# Substitutions in a nanobody against a GYD domain-containing protein

The target was a GYD domain-containing protein from an Anaerolineae bacterium: MLFHVTMTHSVSDCPAYDRQKMLDFIAGADTLPALAADLKVKVHMFVWAAPEHAAYALLEADSLMAVGRYVNAIPLRQDVKVTPVQPVTETIEMVKAMAARR

The starting nanobody, numbered sequentially along its chain, was: QVQLVESGGGLVQAGGSLRLSCVVSGSISASKIMGWYRQAPGKQRELVAAINSVGVTRYVDSVKGRFTISKDNAKKTVYLQMNSLKPEDTADYFCNLENMFISGTDVWGQGTQVTVSS

All structures and binding effects described here were computed, and none was measured.

Mutant 1. Glu98Lys and Phe101Ile, both in CDR3, sharply decreased predicted affinity. Glu98 had rested on target Pro33, and Phe101 on target Phe25, Ala29, Leu32 and Phe46. The mutant could not be placed reliably. Isoleucine may fill that hydrophobic patch less well than an aromatic ring, although the two effects were not separated.

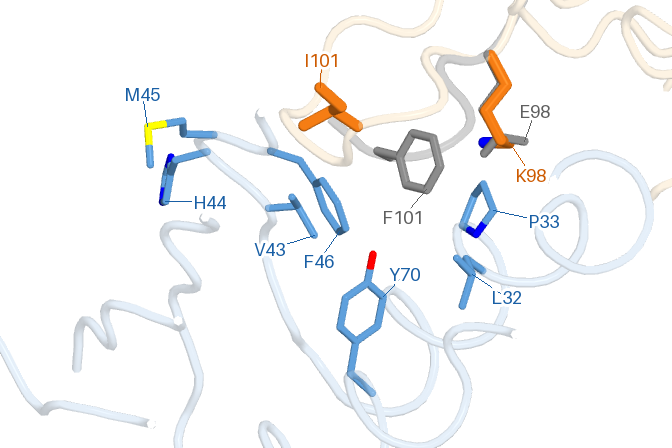
Phe101Ile and Glu98Lys overlaid on the earlier pose near target Leu32, Pro33 and Phe46, with old side chains gray, new ones orange and target residues blue. Dashes in these pictures mark polar contacts in a single prediction; only those that persist from model to model count as bonds in the text.

Mutant 2. Asn52Phe in CDR2, with Asn99Met and Ile102Val in CDR3, was predicted to impair binding severely. Asn52 had grazed target Ile26, Ala27 and Asp30, Asn99 had grazed target Pro33, and Ile102 had packed against target Met45 and Phe46. No dependable complex emerged. Crowding at position 52 and reduced packing at 102 were both possible causes.

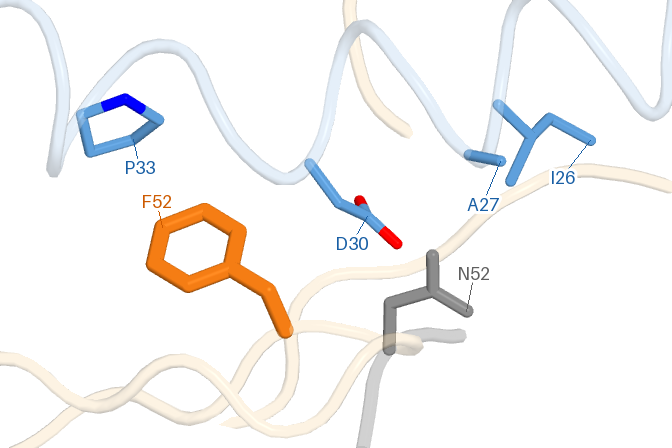
Asn52Phe beside target Ile26, Ala27, Asp30 and Pro33.

Mutant 3. With Asn52Arg, Val56Pro and Phe101Trp, predicted affinity fell steeply. Val56 of CDR2 had lain against target Ala27, and the new binding geometry was uncertain. Proline restricts the backbone, while arginine and tryptophan need more room than the residues they replaced, so any of the three could have interfered.

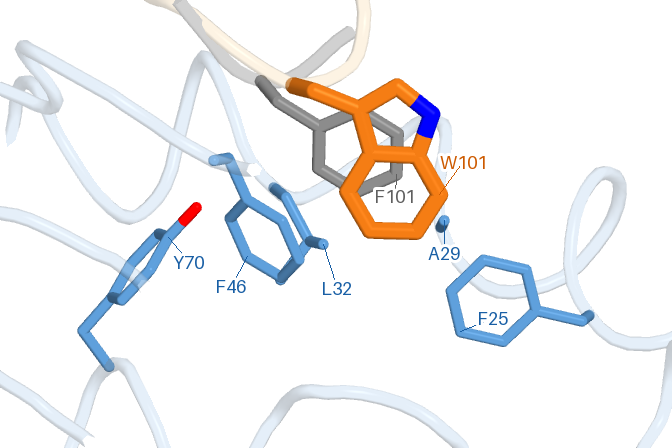
Phe101Trp superimposed on the earlier pose among target Phe25, Ala29, Leu32, Phe46 and Tyr70.

Mutant 4. Ile33Leu in CDR1 decreased predicted affinity. Ile33 had packed against Asp30 and Pro33 on a target helix, but the leucine variant had no well-defined pose. These isomers differ only in branching, and the contacts did not explain the loss.

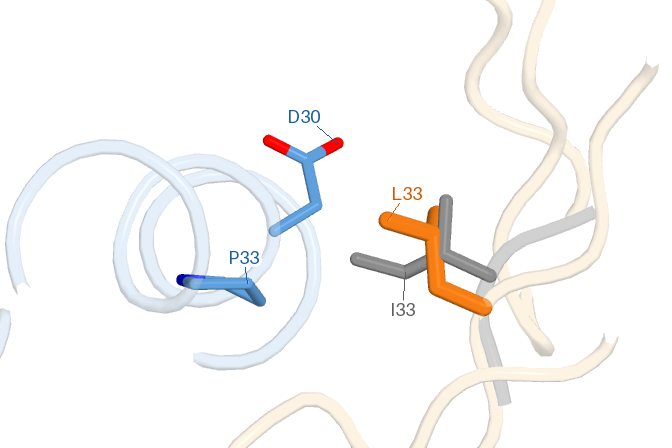
Ile33Leu next to target Asp30 and Pro33.

Mutant 5. The CDR2 pair Ser53Glu and Val54Tyr was predicted to impair binding. Ser53 had only brushed target Ile26, whereas Val54 had packed on target Leu23 and Ile26. The mutant's position was unresolved. A charge or a large ring may have suited this aliphatic surface poorly.

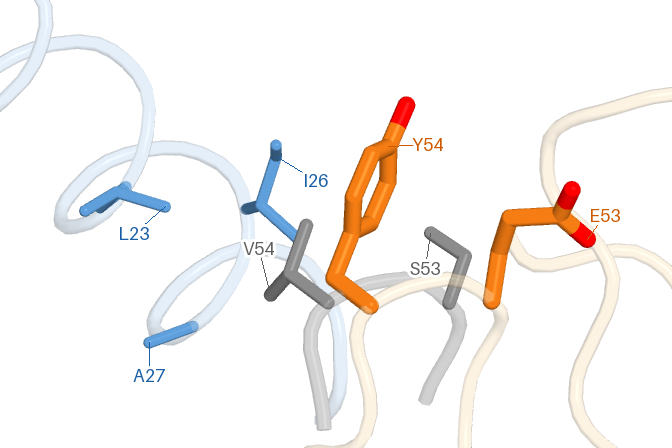
Val54Tyr and Ser53Glu near target Leu23, Ile26 and Ala27.

Mutant 6. Predicted affinity decreased with Asn52Ser alone. Although Asn52 had made only light contact with target Ile26, Ala27 and Asp30, shortening it left no reliable pose. The length and hydrogen-bonding ability of the amide probably mattered more than those contacts suggested.

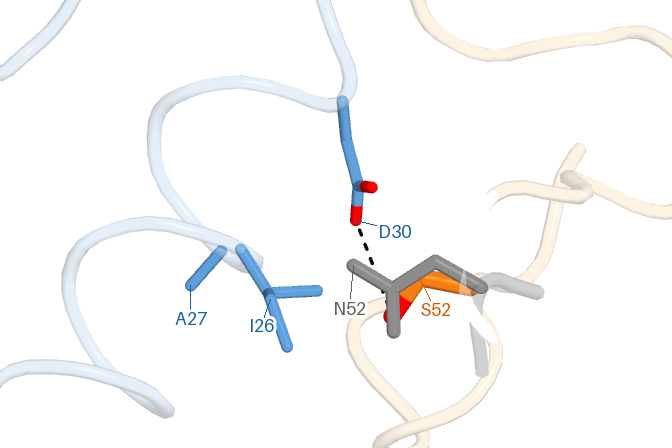
Asn52Ser beside target Ile26, Ala27 and Asp30.

Mutant 7. Arg58Asn, Ile102Asn and Ser103Gln together caused a large decrease in predicted affinity. Arg58 of CDR2 had formed a salt bridge with target Asp30. Ser103 of CDR3 had packed on target Lys42 and Val43 and hydrogen-bonded to the Val43 backbone. No convincing complex was obtained, plausibly because asparagine could replace neither the charge of Arg58 nor the hydrophobic surface of Ile102.

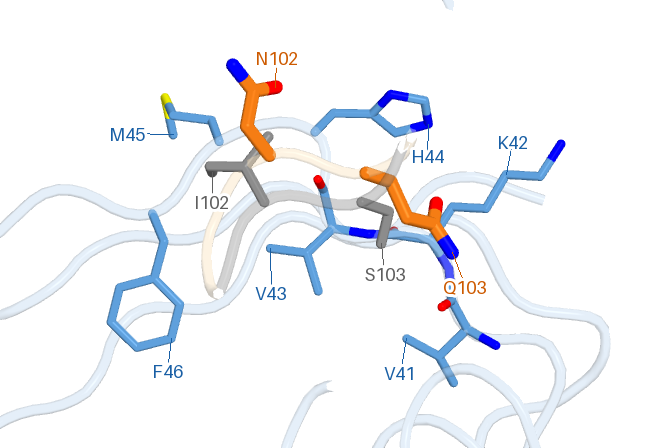
Ser103Gln and Ile102Asn overlaid on the earlier pose along target Val41 to Phe46.

Mutant 8. Combining Asn52Ser with Met100Leu was predicted to impair binding greatly. Met100 of CDR3 had packed on target Ile26, and the mutant's contacts could not be assigned. The loss exceeded that from Asn52Ser alone, suggesting that branched leucine fitted less well than flexible methionine.

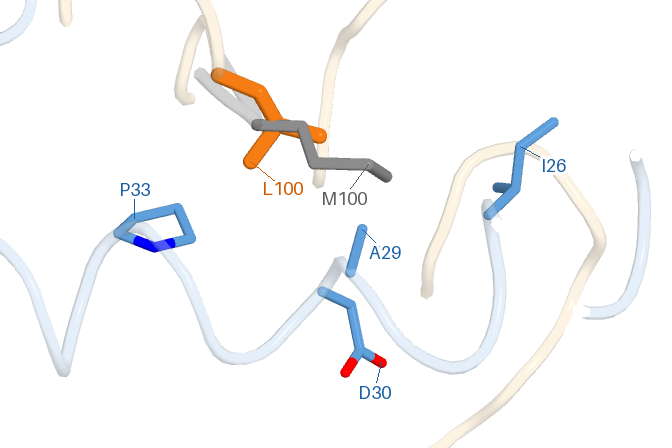
Met100Leu superimposed on the earlier pose near target Ile26, Ala29, Asp30 and Pro33.

Mutant 9. For Ser53Arg, Asn99Phe and Phe101Leu, predicted affinity dropped markedly, and the pose was indeterminate. Two small polar residues at the edge of the interface had become bulky, and the ring lying between target Phe25 and Phe46 had been removed. Their separate contributions were unknown.

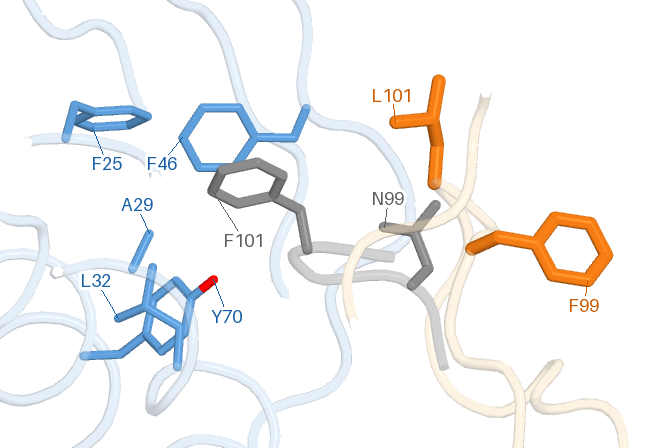
Phe101Leu and Asn99Phe overlaid on the earlier pose, with target Phe25, Ala29, Leu32 and Phe46.

Mutant 10. Gly55Asp, Val56Gln and Ser103Thr increased predicted affinity, and this mutant became the working design. Gln56 retained valine's packing on target Ala27 and added hydrogen bonds to the backbone of target Leu23 and Ala27. Thr103 preserved serine's interactions with target Lys42 and Val43. Position 55 in CDR2 made no lasting contact before or after, and Met100 lost its packing on target Ile26. The new hydrogen bonds offered a likely explanation, but Val56Gln was not tested alone.

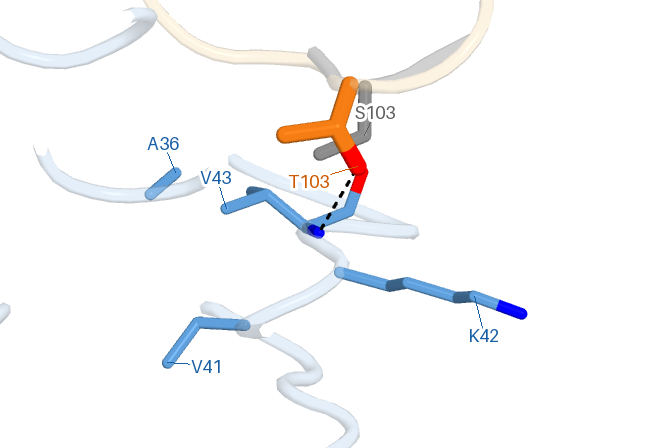
Ser103Thr beside target Ala36, Val41, Lys42 and Val43.

Mutant 11. Ile33Leu with Glu98Lys was predicted to improve binding, and both substitutions entered the working design. Leu33 packed on target Asp30 and Lys98 on target Pro33, as their predecessors had, while Asn52 gained packing on target Ile26. Reversing the charge at 98 may have favored the region around acidic target Asp30, although no salt bridge from Lys98 appeared. Each substitution had earlier occurred in a mutant with lower predicted affinity, so neither could be judged apart from its context.

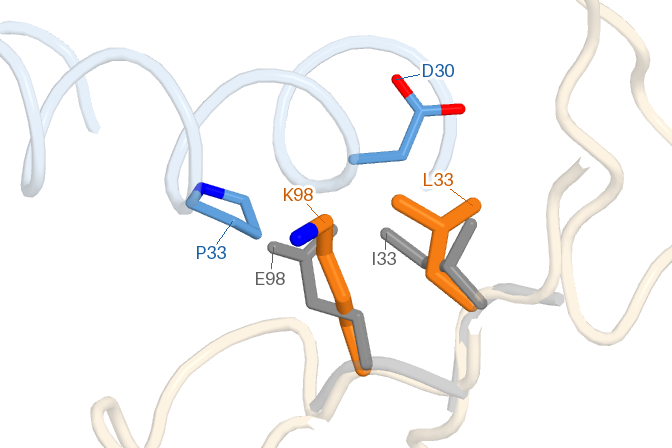
Ile33Leu and Glu98Lys near target Asp30 and Pro33.

Mutant 12. Asn52Leu, Ile102Asn and Thr103Phe greatly decreased predicted affinity. In the working design, Asn52 packed on target Ile26 and hydrogen-bonded to target Asp30, a bond that leucine cannot make. The mutant gave no trustworthy pose. A polar residue against target Met45 and Phe46, and a large ring beside target Val43, may also have contributed.

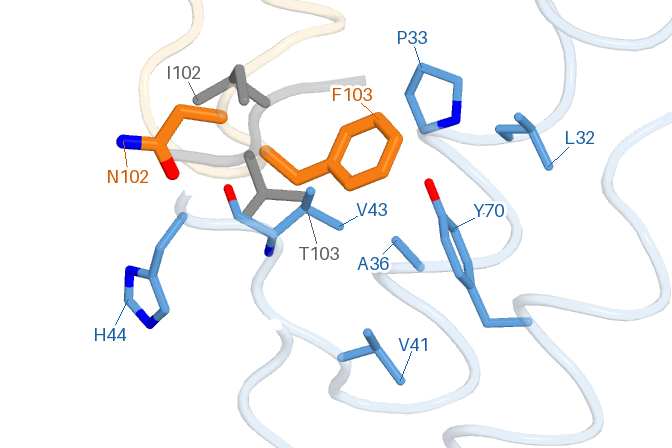
Thr103Phe and Ile102Asn superimposed on the earlier pose near target Ala36, Val41, Val43 and His44.

Mutant 13. Asn99Ile alone was predicted to impair binding severely. Asn99 had scarcely reached target Pro33, so direct contacts did not account for the failure to find a clear pose. Asparagine may instead have supported the conformation of CDR3.

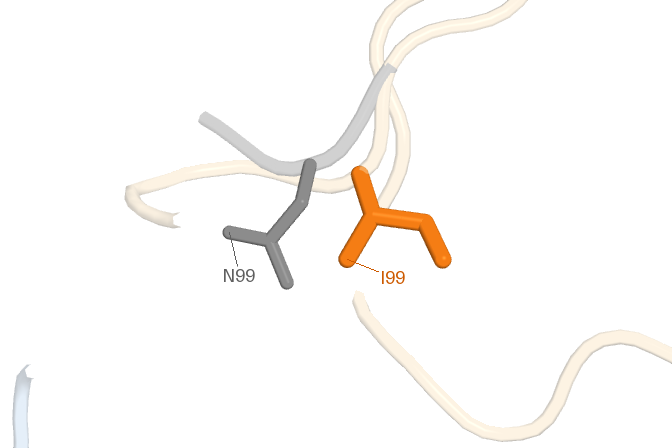
Asn99Ile, with no target residue close enough to be drawn.

Mutant 14. Predicted affinity fell sharply with Asn99Glu, Phe101Leu and Thr103Asn, and no arrangement was well supported. The substitutions removed the asparagine just shown to be sensitive, the ring on the target's hydrophobic patch and the hydroxyl beside target Val43. Any of these losses might have unsettled CDR3.

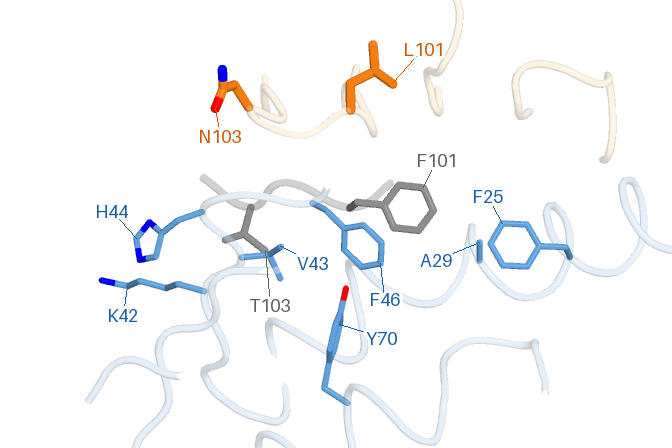
Phe101Leu and Thr103Asn overlaid on the earlier pose near target Phe25, Ala29, Lys42, Val43 and Phe46.

Mutant 15. Gln56Lys, Arg58Ser and Phe101Gln were together predicted to impair binding heavily. Gln56 had hydrogen-bonded to the backbone of target Leu23 and Ala27, while Arg58 had bonded to the Ala27 backbone and formed a salt bridge with target Asp30. The mutant could not be positioned with confidence. It had probably lost both polar anchoring in CDR2 and hydrophobic packing in CDR3.

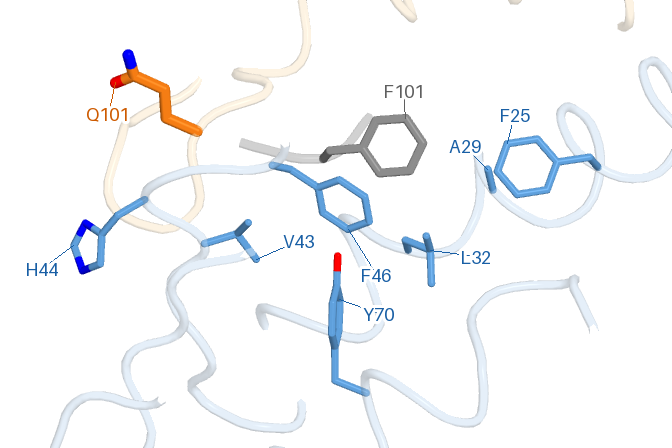
Phe101Gln superimposed on the earlier pose among target Phe25, Ala29, Leu32 and Phe46.

Mutant 16. The reversion Leu33Ile, paired with Phe101Tyr, produced a large decrease in predicted affinity. Leu33 had packed on target Asp30 and Phe101 on the hydrophobic patch, but the new contacts were undetermined. Burying a tyrosine hydroxyl among nonpolar target residues could be costly, although an effect of the reversion was not excluded.

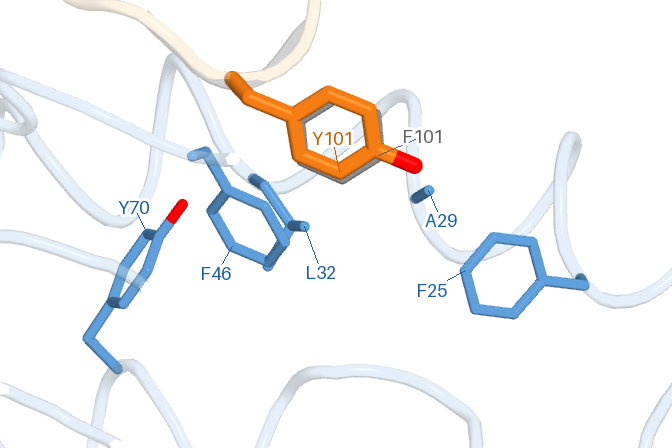
Phe101Tyr among target Phe25, Ala29, Leu32, Phe46 and Tyr70.

Mutant 17. Lys32Asp in CDR1 increased predicted affinity and was retained in the working design. Neither side chain made a persistent contact with the target, so the contacts left the gain unexplained. The charge reversal may have acted through loop conformation or longer-range electrostatics.

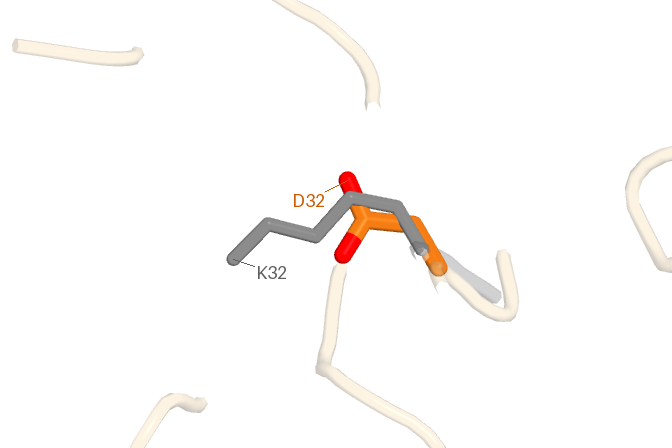
Lys32Asp, with no target residue near enough to be shown.

Mutant 18. Asn52Arg was predicted to impair binding strongly. Asn52 had packed on target Ile26 and hydrogen-bonded to target Asp30, whereas the arginine variant had no dependable pose. Although arginine can pair with aspartate, the site appeared to need asparagine's particular size and polarity, consistent with the serine, leucine and phenylalanine mutants.

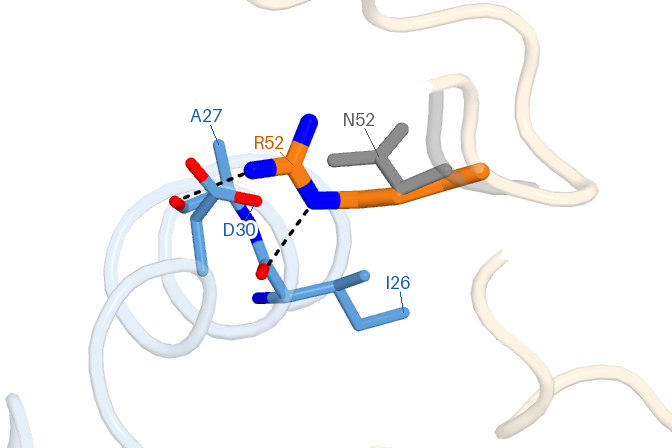
Asn52Arg beside target Ile26, Ala27 and Asp30.

The best design overall was mutant 17, which carried Lys32Asp, Ile33Leu, Gly55Asp, Val56Gln, Glu98Lys and Ser103Thr. Its predicted affinity was far higher than that of the starting nanobody, and its interface was modelled with moderate confidence.

Its sequence was: QVQLVESGGGLVQAGGSLRLSCVVSGSISASDLMGWYRQAPGKQRELVAAINSVDQTRYVDSVKGRFTISKDNAKKTVYLQMNSLKPEDTADYFCNLKNMFITGTDVWGQGTQVTVSS

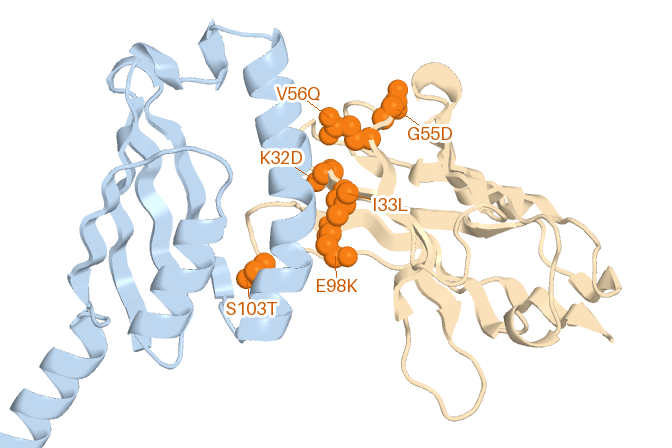
The final complex, with the target pale blue, the nanobody pale orange and side chains that differ from the start as orange spheres.

The predictions favored a binder that joined hydrophobic packing in CDR3 to polar contacts in CDR2. Binder Phe101 covered target Phe25, Ala29, Leu32 and Phe46, and Ile102 covered target Met45 and Phe46. A small hydroxyl-bearing residue at 103 allowed backbone pairing with target Val43. Along the target's helical surface, the favored residues were Gln56 for hydrogen bonds to the Leu23 and Ala27 backbone, Asn52 and Arg58 for polar contacts with Asp30, and compact, nonpolar Val54 against Leu23 and Ile26. Binder Leu33, Lys98 and Met100 added packing around target Ala29, Asp30 and Pro33, while Asp32 was favored without a steady contact.

The predictions argued most directly against replacing binder Asn52 or Asn99, where single substitutions were enough to lower predicted affinity. They also disfavored every mutant that altered Phe101, Ile102 or Arg58, or placed a larger residue than threonine at 103, although those changes were only ever tested in combination.